The starting design is a nanobody set against a bacterial CENP-V/GFA domain-containing protein. Every structure and outcome described here is a computed prediction, with no laboratory measurement behind it.

Target sequence: MSETWEGGCLCGDVRYRARGAPKWVAWCHCESCRRHSGAAAAAFAAFDEPDLETTRGAITRFASSPGMQRGFCARCGSTLTCQGGQRPGEVHLHVGSLDHPERLPPPTAQFFPEERLPWFPKDCVAPRAKPADAGSPGAG

Starting nanobody: EVQLVESGGGLVQAGGSLGLSCSASGLTVSRYAVGWYRQAPGKQREFVARILNSGTTIYADTVKGRFTISRDNAKNTVYLQMNSLKPEDTAVYYCSSPDSPINQYWGQGTLVTVSS

Folding the sequences together gives this model.
């Protein structure tokens, strides 16, 4: 309960607070994450859903696939969350929406490295960490 | 509910060809990346090929030039044409559709055996 992470959208309409340490920090290279965020790759910090609280406004959600919800600000478009799917009970914060993303442990894994843009650095995870492919069976 | 159903597996001699199909229901193959993974006995599952919703195709280095992935949007089906097959291509082939770090659907698999 002593660790909290605050964040929100660019325009300030939507704010949140997450409690505790993130369960993991990782890159995702999949096409859907790139298209929704507009970034060359998306970085996520994972939390349990009960530890996330919206403190201002409301997160607007887009159903990107059956059971999946991608959260964003309706006014400015900032991407905030990804949740649902085959990992119920978790919410994944877009790292760029955190107030102090520099305080996160560096990403230790990347999802879907086969979709990584060819010019994106291959060494995007911490030097002591082994890559994880949580979206691919048998990759872990 | 999403279902991915693979078909077309079987026994083929080295140098031969085999076509796999993945029929999808509950998701639209033109809107999601759909691909193939394989798992040989005693090995970890490995990426084979994927077609992105943009139509861009991605292949593992071990299959480039031999395998072709394609998609038929009207049939909601993704295909993997496998040519110049080698004994090391023997595996259970799985259709998969990833959308995020936490959402990736899998079929039940179809066995491909390549005899020497």
């Amino acid at each position: 309960m002593s660790e909290t992470w605050e964040g929100g959208c660019l325009c300030g309409d939507v704010r949140y607070r997450a409690r505790g340490a993130p369960k993991w920090v990782a890159w995702c290279h999949c096409e859907s994450c790139r298209r929704h965020s507009g970034a060359a790759a998306a970085a996520f910090a994972a939390f349990d859903e009960p530890d996330l609280e919206t403190t201002r406004g409301a997160i607007t959600r887009f159903a990107s696939s059956p059971g999946m919800q991608r959260g964003f600000c309706a006014r400015c478009g900032s991407t905030l969350t990804c949740q649902g799917g085959q990992r119920p009970g978790e919410v994944h914060l877009h790292v760029g929406s955190l107030d102090h993303p520099e305080r996160l442990p560096p990403p230790t894994a990347q999802f879907f490295p086969e979709e990584r843009l060819p010019w994106f650095p291959k060494d995007c995870v911490a030097p002591r960490a082994k890559p994880a492919d949580a979206g691919s069976p048998g990759a872990g | 509910e999403v279902q991915l159903v693979e078909s077309g597996g079987g026994l083929v001699q080295a140098g031969g060809s085999l076509g796999l199909s993945c029929s999808a229901s509950g998701l639209t193959v033109s809107r999601y990346a759909v691909g193939w993974y394989r798992q040989a006995p005693g090995k970890q599952r490995e990426f084979v090929a994927r077609i992105l919703n943009s139509g861009t195709t991605i292949y593992a280095d071990t299959v480039k030039g031999r395998f072709t992935i394609s998609r038929d949007n009207a049939k909601n089906t993704v295909y993997l044409q496998m040519n110049s097959l080698k004994p090391e291509d023997t595996a259970v082939y799985y259709c998969s559709s990833p959308d995020s770090p936490i959402n990736q659907y899998w079929g039940q698999g179809t066995l491909v055996t390549v005899s020497s």

Residues are numbered sequentially along each chain, not by an antibody scheme. In the binder's CDR2, Arg50 forms salt bridges with target Glu114 and Glu115, while Asn53 and Ser54 hydrogen-bond to target Glu31. In CDR3, Asp99 hydrogen-bonds to target Ser32, Ser64 and Ser65, and Ile102 sits among target Met68, Gln83, Gly84, Arg87 and His92. This design is the first reference. Each mutant of the binder is built on the reference and replaces it only if predicted to be better.

For binding to the target, tyrosine 32 to phenylalanine is predicted to be inconsequential. This CDR1 residue loses its hydrogen bond to the backbone of target Ser64, but the ring still rests against Ser64 and Ser65. The hydroxyl appears dispensable.

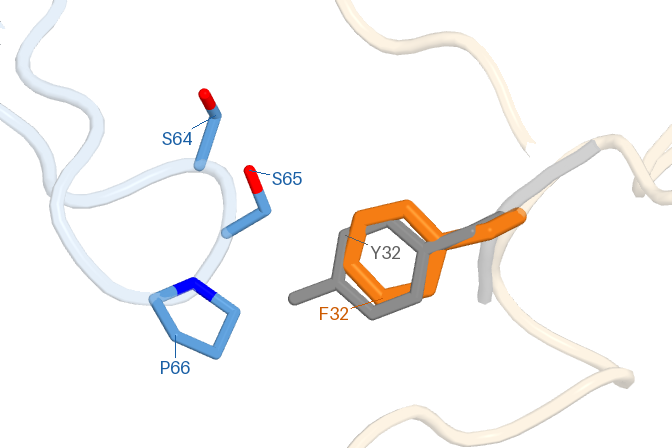
Tyrosine 32 (gray) to phenylalanine (orange), with target Ser64, Ser65 and Pro66 in blue. These views use one predicted model apiece and draw its polar contacts as dashes; only those that persist from model to model count as bonds in the text.

If the binder changes tyrosine 105 to lysine, its engagement is expected to be severely impaired. Tyr105, in CDR3, hydrogen-bonds to the backbone of target Pro66. The mutant cannot be placed reliably on the target, so there are no new contacts to explain the loss.

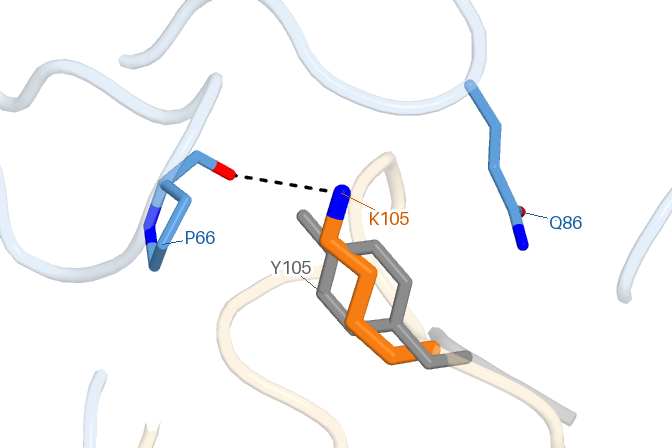
Tyrosine 105 to lysine, with target Pro66 and Gln86.

Predicted binding after tyrosine 105 to leucine is about the same. Leucine gives up the bond to target Pro66 and finds no lasting contact of its own. Losing that bond is therefore unlikely to explain the lysine result, and the added charge is a more plausible cause.

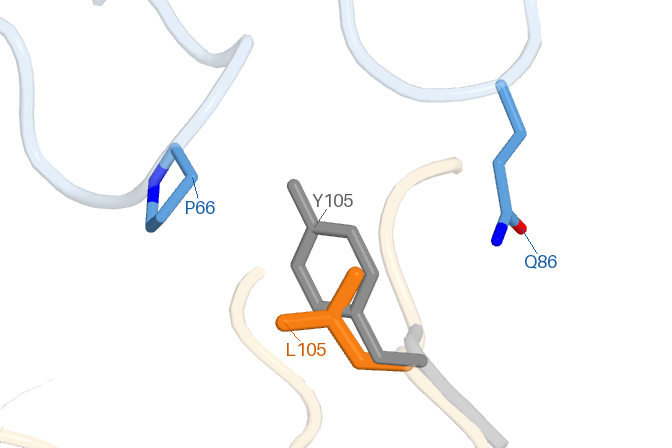
Tyrosine 105 to leucine, with target Pro66 and Gln86.

Due to isoleucine 58 to leucine, the modelled interaction is reinforced. In CDR2, isoleucine touches target Glu114 and Glu115, whereas leucine touches only Glu115. Elsewhere, binder Asn103 gains contact with target Gly84 and hydrogen bonds to the backbone of Gly85 and Gln86, so the benefit may be indirect. Leu58 joins the reference.

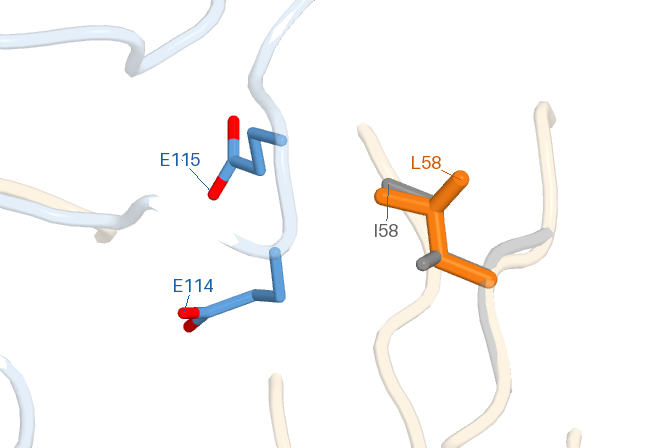
Isoleucine 58 to leucine, with target Glu114 and Glu115.

Combining leucine 58 to aspartate with tyrosine 105 to glycine is predicted to be very harmful to binding. Position 58 lets go of target Glu115, while Gly105 loses target Pro66 and only grazes Gln86. The binder shifts, and its Arg50 loses the salt bridge to target Glu114. This mutant alone cannot divide the blame between its mutations.

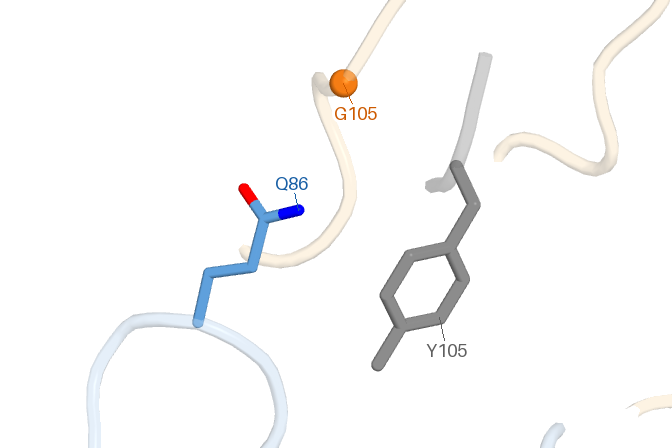
Tyrosine 105 to glycine near target Gln86, with the old binder laid onto the new pose.

If the binder takes on aspartate 99 to isoleucine, its engagement is expected to suffer greatly. In this reference, Asp99 hydrogen-bonds to target Ser32 and the Glu31 backbone, though it lies near the like charge of Glu115. Isoleucine leans on target Met68 instead, and the binder moves. Removing the repulsion apparently does not repay the lost polar contacts.

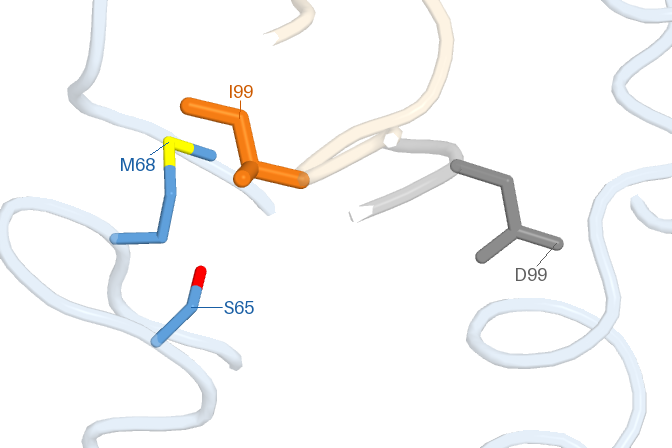
Aspartate 99 to isoleucine near target Ser65 and Met68, with the old binder laid onto the new pose.

Computed binding after isoleucine 102 to leucine is essentially unchanged. Both isomers nestle against target Met68, Cys82, Gln83, Gly84, Arg87 and His92. A new main-chain hydrogen bond with target Gln86 brings no clear advantage, and the reference keeps isoleucine.

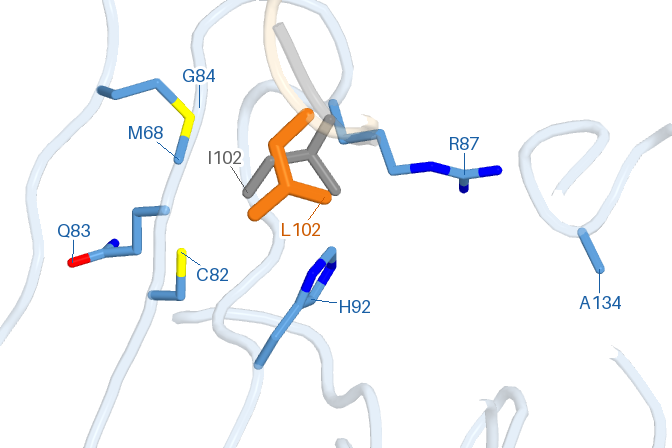
Isoleucine 102 to leucine, with target Met68, Cys82, Gln83, Arg87 and His92.

Due to proline 98 to histidine, the predicted interaction is strengthened. In CDR3, proline only brushes target Ser65 and Phe112. Histidine lies against target Cys30 and Phe112 and hydrogen-bonds to Glu115, suggesting that a polar ring suits this partly aromatic, partly acidic spot. Binder Asn53 also gains hydrogen bonds to target Glu31 and Arg35. His98 is carried forward.

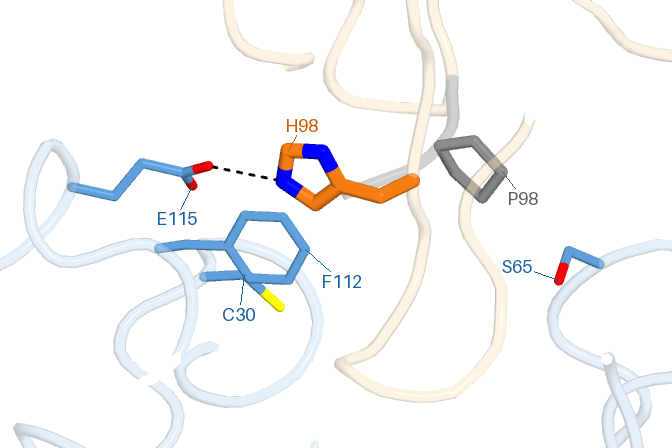
Proline 98 to histidine, with target Cys30, Ser65, Phe112 and Glu115.

For modelled binding, aspartate 99 to valine is highly damaging. Asp99 now hydrogen-bonds to target Ser32, Ser64 and Ser65 and forms a salt bridge with Arg70. Valine keeps only contact with Ser65 and a backbone bond to Arg70, which points to the carboxylate as the important feature.

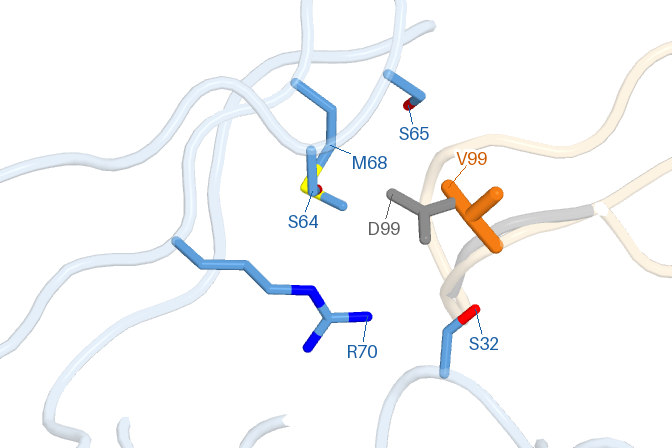
Aspartate 99 to valine, with target Ser32, Ser64, Ser65 and Arg70.

If the binder takes on leucine 58 to aspartate alone, its engagement is predicted to be impaired. Aspartate does not hold leucine's contact with target Glu115, and binder Arg50 again loses its salt bridge to Glu114. A negative charge is probably unwelcome beside these glutamates.

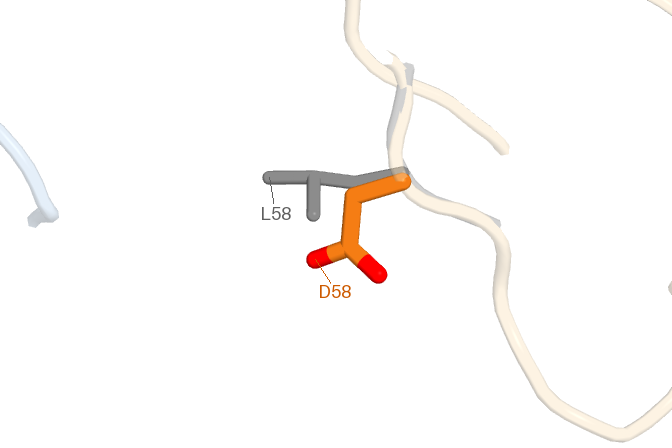
Leucine 58 to aspartate, with the old binder laid onto the new pose and no target residue near enough to draw.

Predicted binding after serine 100 to glycine together with isoleucine 102 to leucine is stronger. Leu102 keeps isoleucine's partners, while Gly100 trades serine's contact with target Met68 for glancing contacts with Cys28, Cys30, Cys33, Arg70 and Phe112. Some hydrogen bonds disappear elsewhere, so the contacts do not explain the gain. Glycine may let CDR3 settle differently, but it is not tested alone. Both mutations enter the reference.

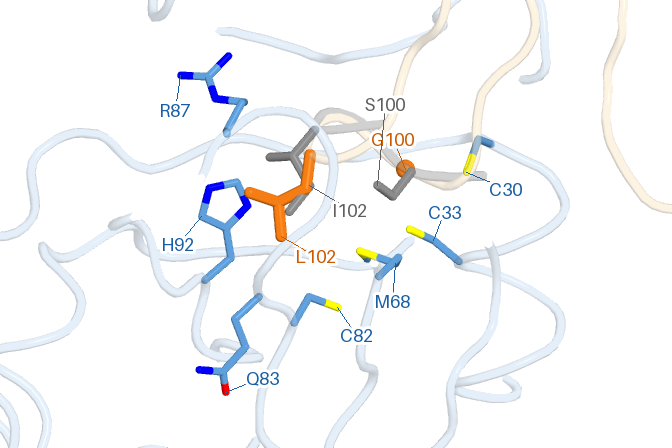
Serine 100 to glycine and isoleucine 102 to leucine, with target Cys30, Cys33, Met68, Cys82 and His92.

Due to leucine 102 to glutamate, the computed interaction is undermined. Glutamate forms a salt bridge with target Arg87 and touches Phe111, but abandons Met68, Cys82, Gln83 and His92. Filling this pocket with a hydrophobic side chain seems worth more than the charge pair.

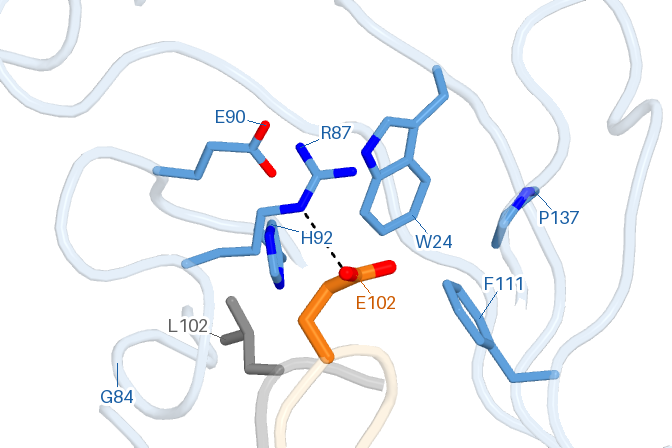
Leucine 102 to glutamate, with target Arg87, Glu90, His92 and Phe111.

For binding to the target, aspartate 99 to phenylalanine is predicted to be harmful. The ring covers target Ser65, Pro66 and Met68 but cannot reproduce the serine hydrogen bonds or the Arg70 salt bridge. Binder Leu102 also loses target Met68, Cys82 and Gln83, suggesting that the added bulk disturbs the loop.

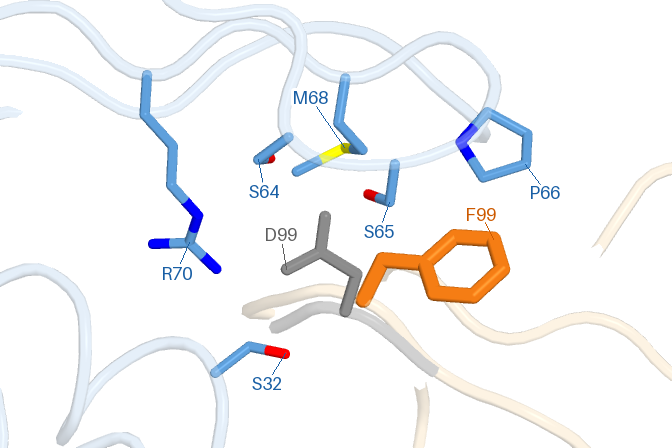
Aspartate 99 to phenylalanine, with target Ser64, Ser65, Pro66, Met68 and Arg70.

If the binder changes leucine 58 to valine, its engagement is expected to be preserved. The contact moves from target Glu115 to Glu114, so a smaller aliphatic group seems to serve about equally well. Leucine stays in the reference.

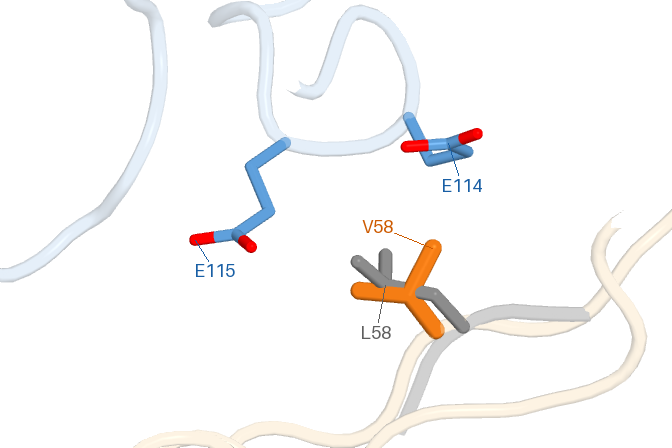
Leucine 58 to valine, with target Glu114 and Glu115.

Modelled binding after glycine 100 to aspartate is weaker. Where glycine hardly meets the target, aspartate contacts Met68 and forms a salt bridge with Arg70, but binder His98 loses target Cys30. The cost may come from that loss, reduced backbone freedom or a second negative charge beside binder Asp99.

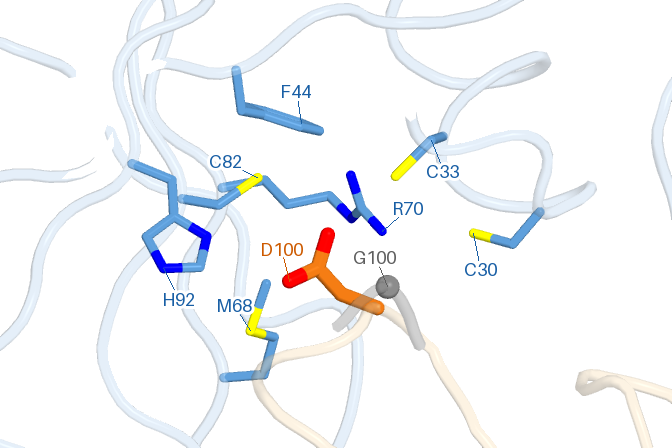
Glycine 100 to aspartate, with target Cys30, Cys33, Met68 and Arg70.

Due to arginine 50 to tyrosine and aspartate 99 to phenylalanine, the predicted interaction is badly undermined. Tyr50 loses the salt bridges to target Glu114 and Glu115 and scarcely reaches the latter, while Phe99 repeats its earlier contacts. Since Phe99 alone costs less on the same reference, the extra damage probably reflects the missing arginine.

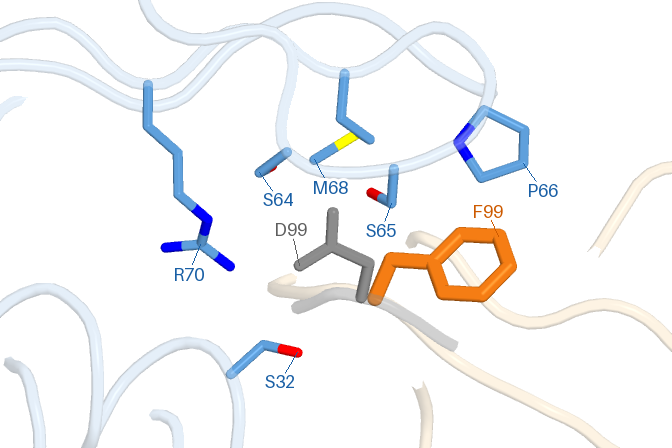
Aspartate 99 to phenylalanine in the double mutant, with target Ser64, Ser65, Pro66, Met68 and Arg70.

The best design carries isoleucine 58 to leucine, proline 98 to histidine, serine 100 to glycine and isoleucine 102 to leucine. It is predicted to bind far better than the start, with a confidently modelled interface.

Final nanobody: EVQLVESGGGLVQAGGSLGLSCSASGLTVSRYAVGWYRQAPGKQREFVARILNSGTTLYADTVKGRFTISRDNAKNTVYLQMNSLKPEDTAVYYCSSHDGPLNQYWGQGTLVTVSS

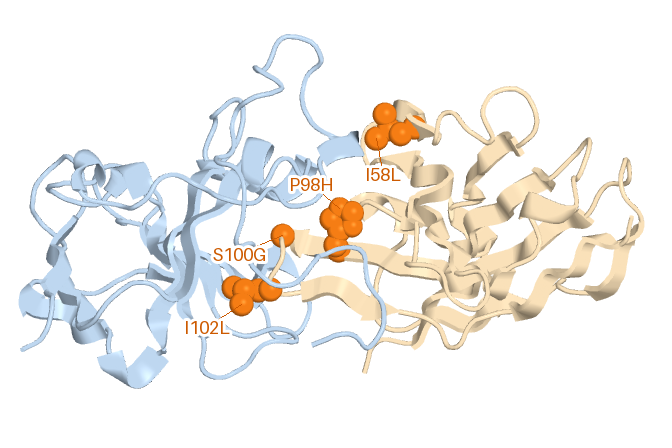
The final complex, with the target pale blue, the binder pale orange and the mutated side chains as orange spheres.

Against this target, the predictions favor a binder with two charged anchors: Arg50 facing target Glu114 and Glu115, and Asp99 facing target Ser64, Ser65 and Arg70. They also favor histidine at 98, against target Cys30, Phe112 and Glu115, and leucine or valine at 58. Position 102 suits an aliphatic side chain in the pocket around target Met68 and His92, with Leu102 plus Gly100 the best pairing tried. Binder Asn53 and Ser54 hold target Glu31 in the final model, though neither is tested by mutation.

The predictions disfavor hydrophobic replacements at 99, acidic residues at 58, 100 or 102, lysine at 105 and, at least alongside Phe99, tyrosine at 50. They reward keeping the existing charge pairs over adding new ones at the expense of close packing.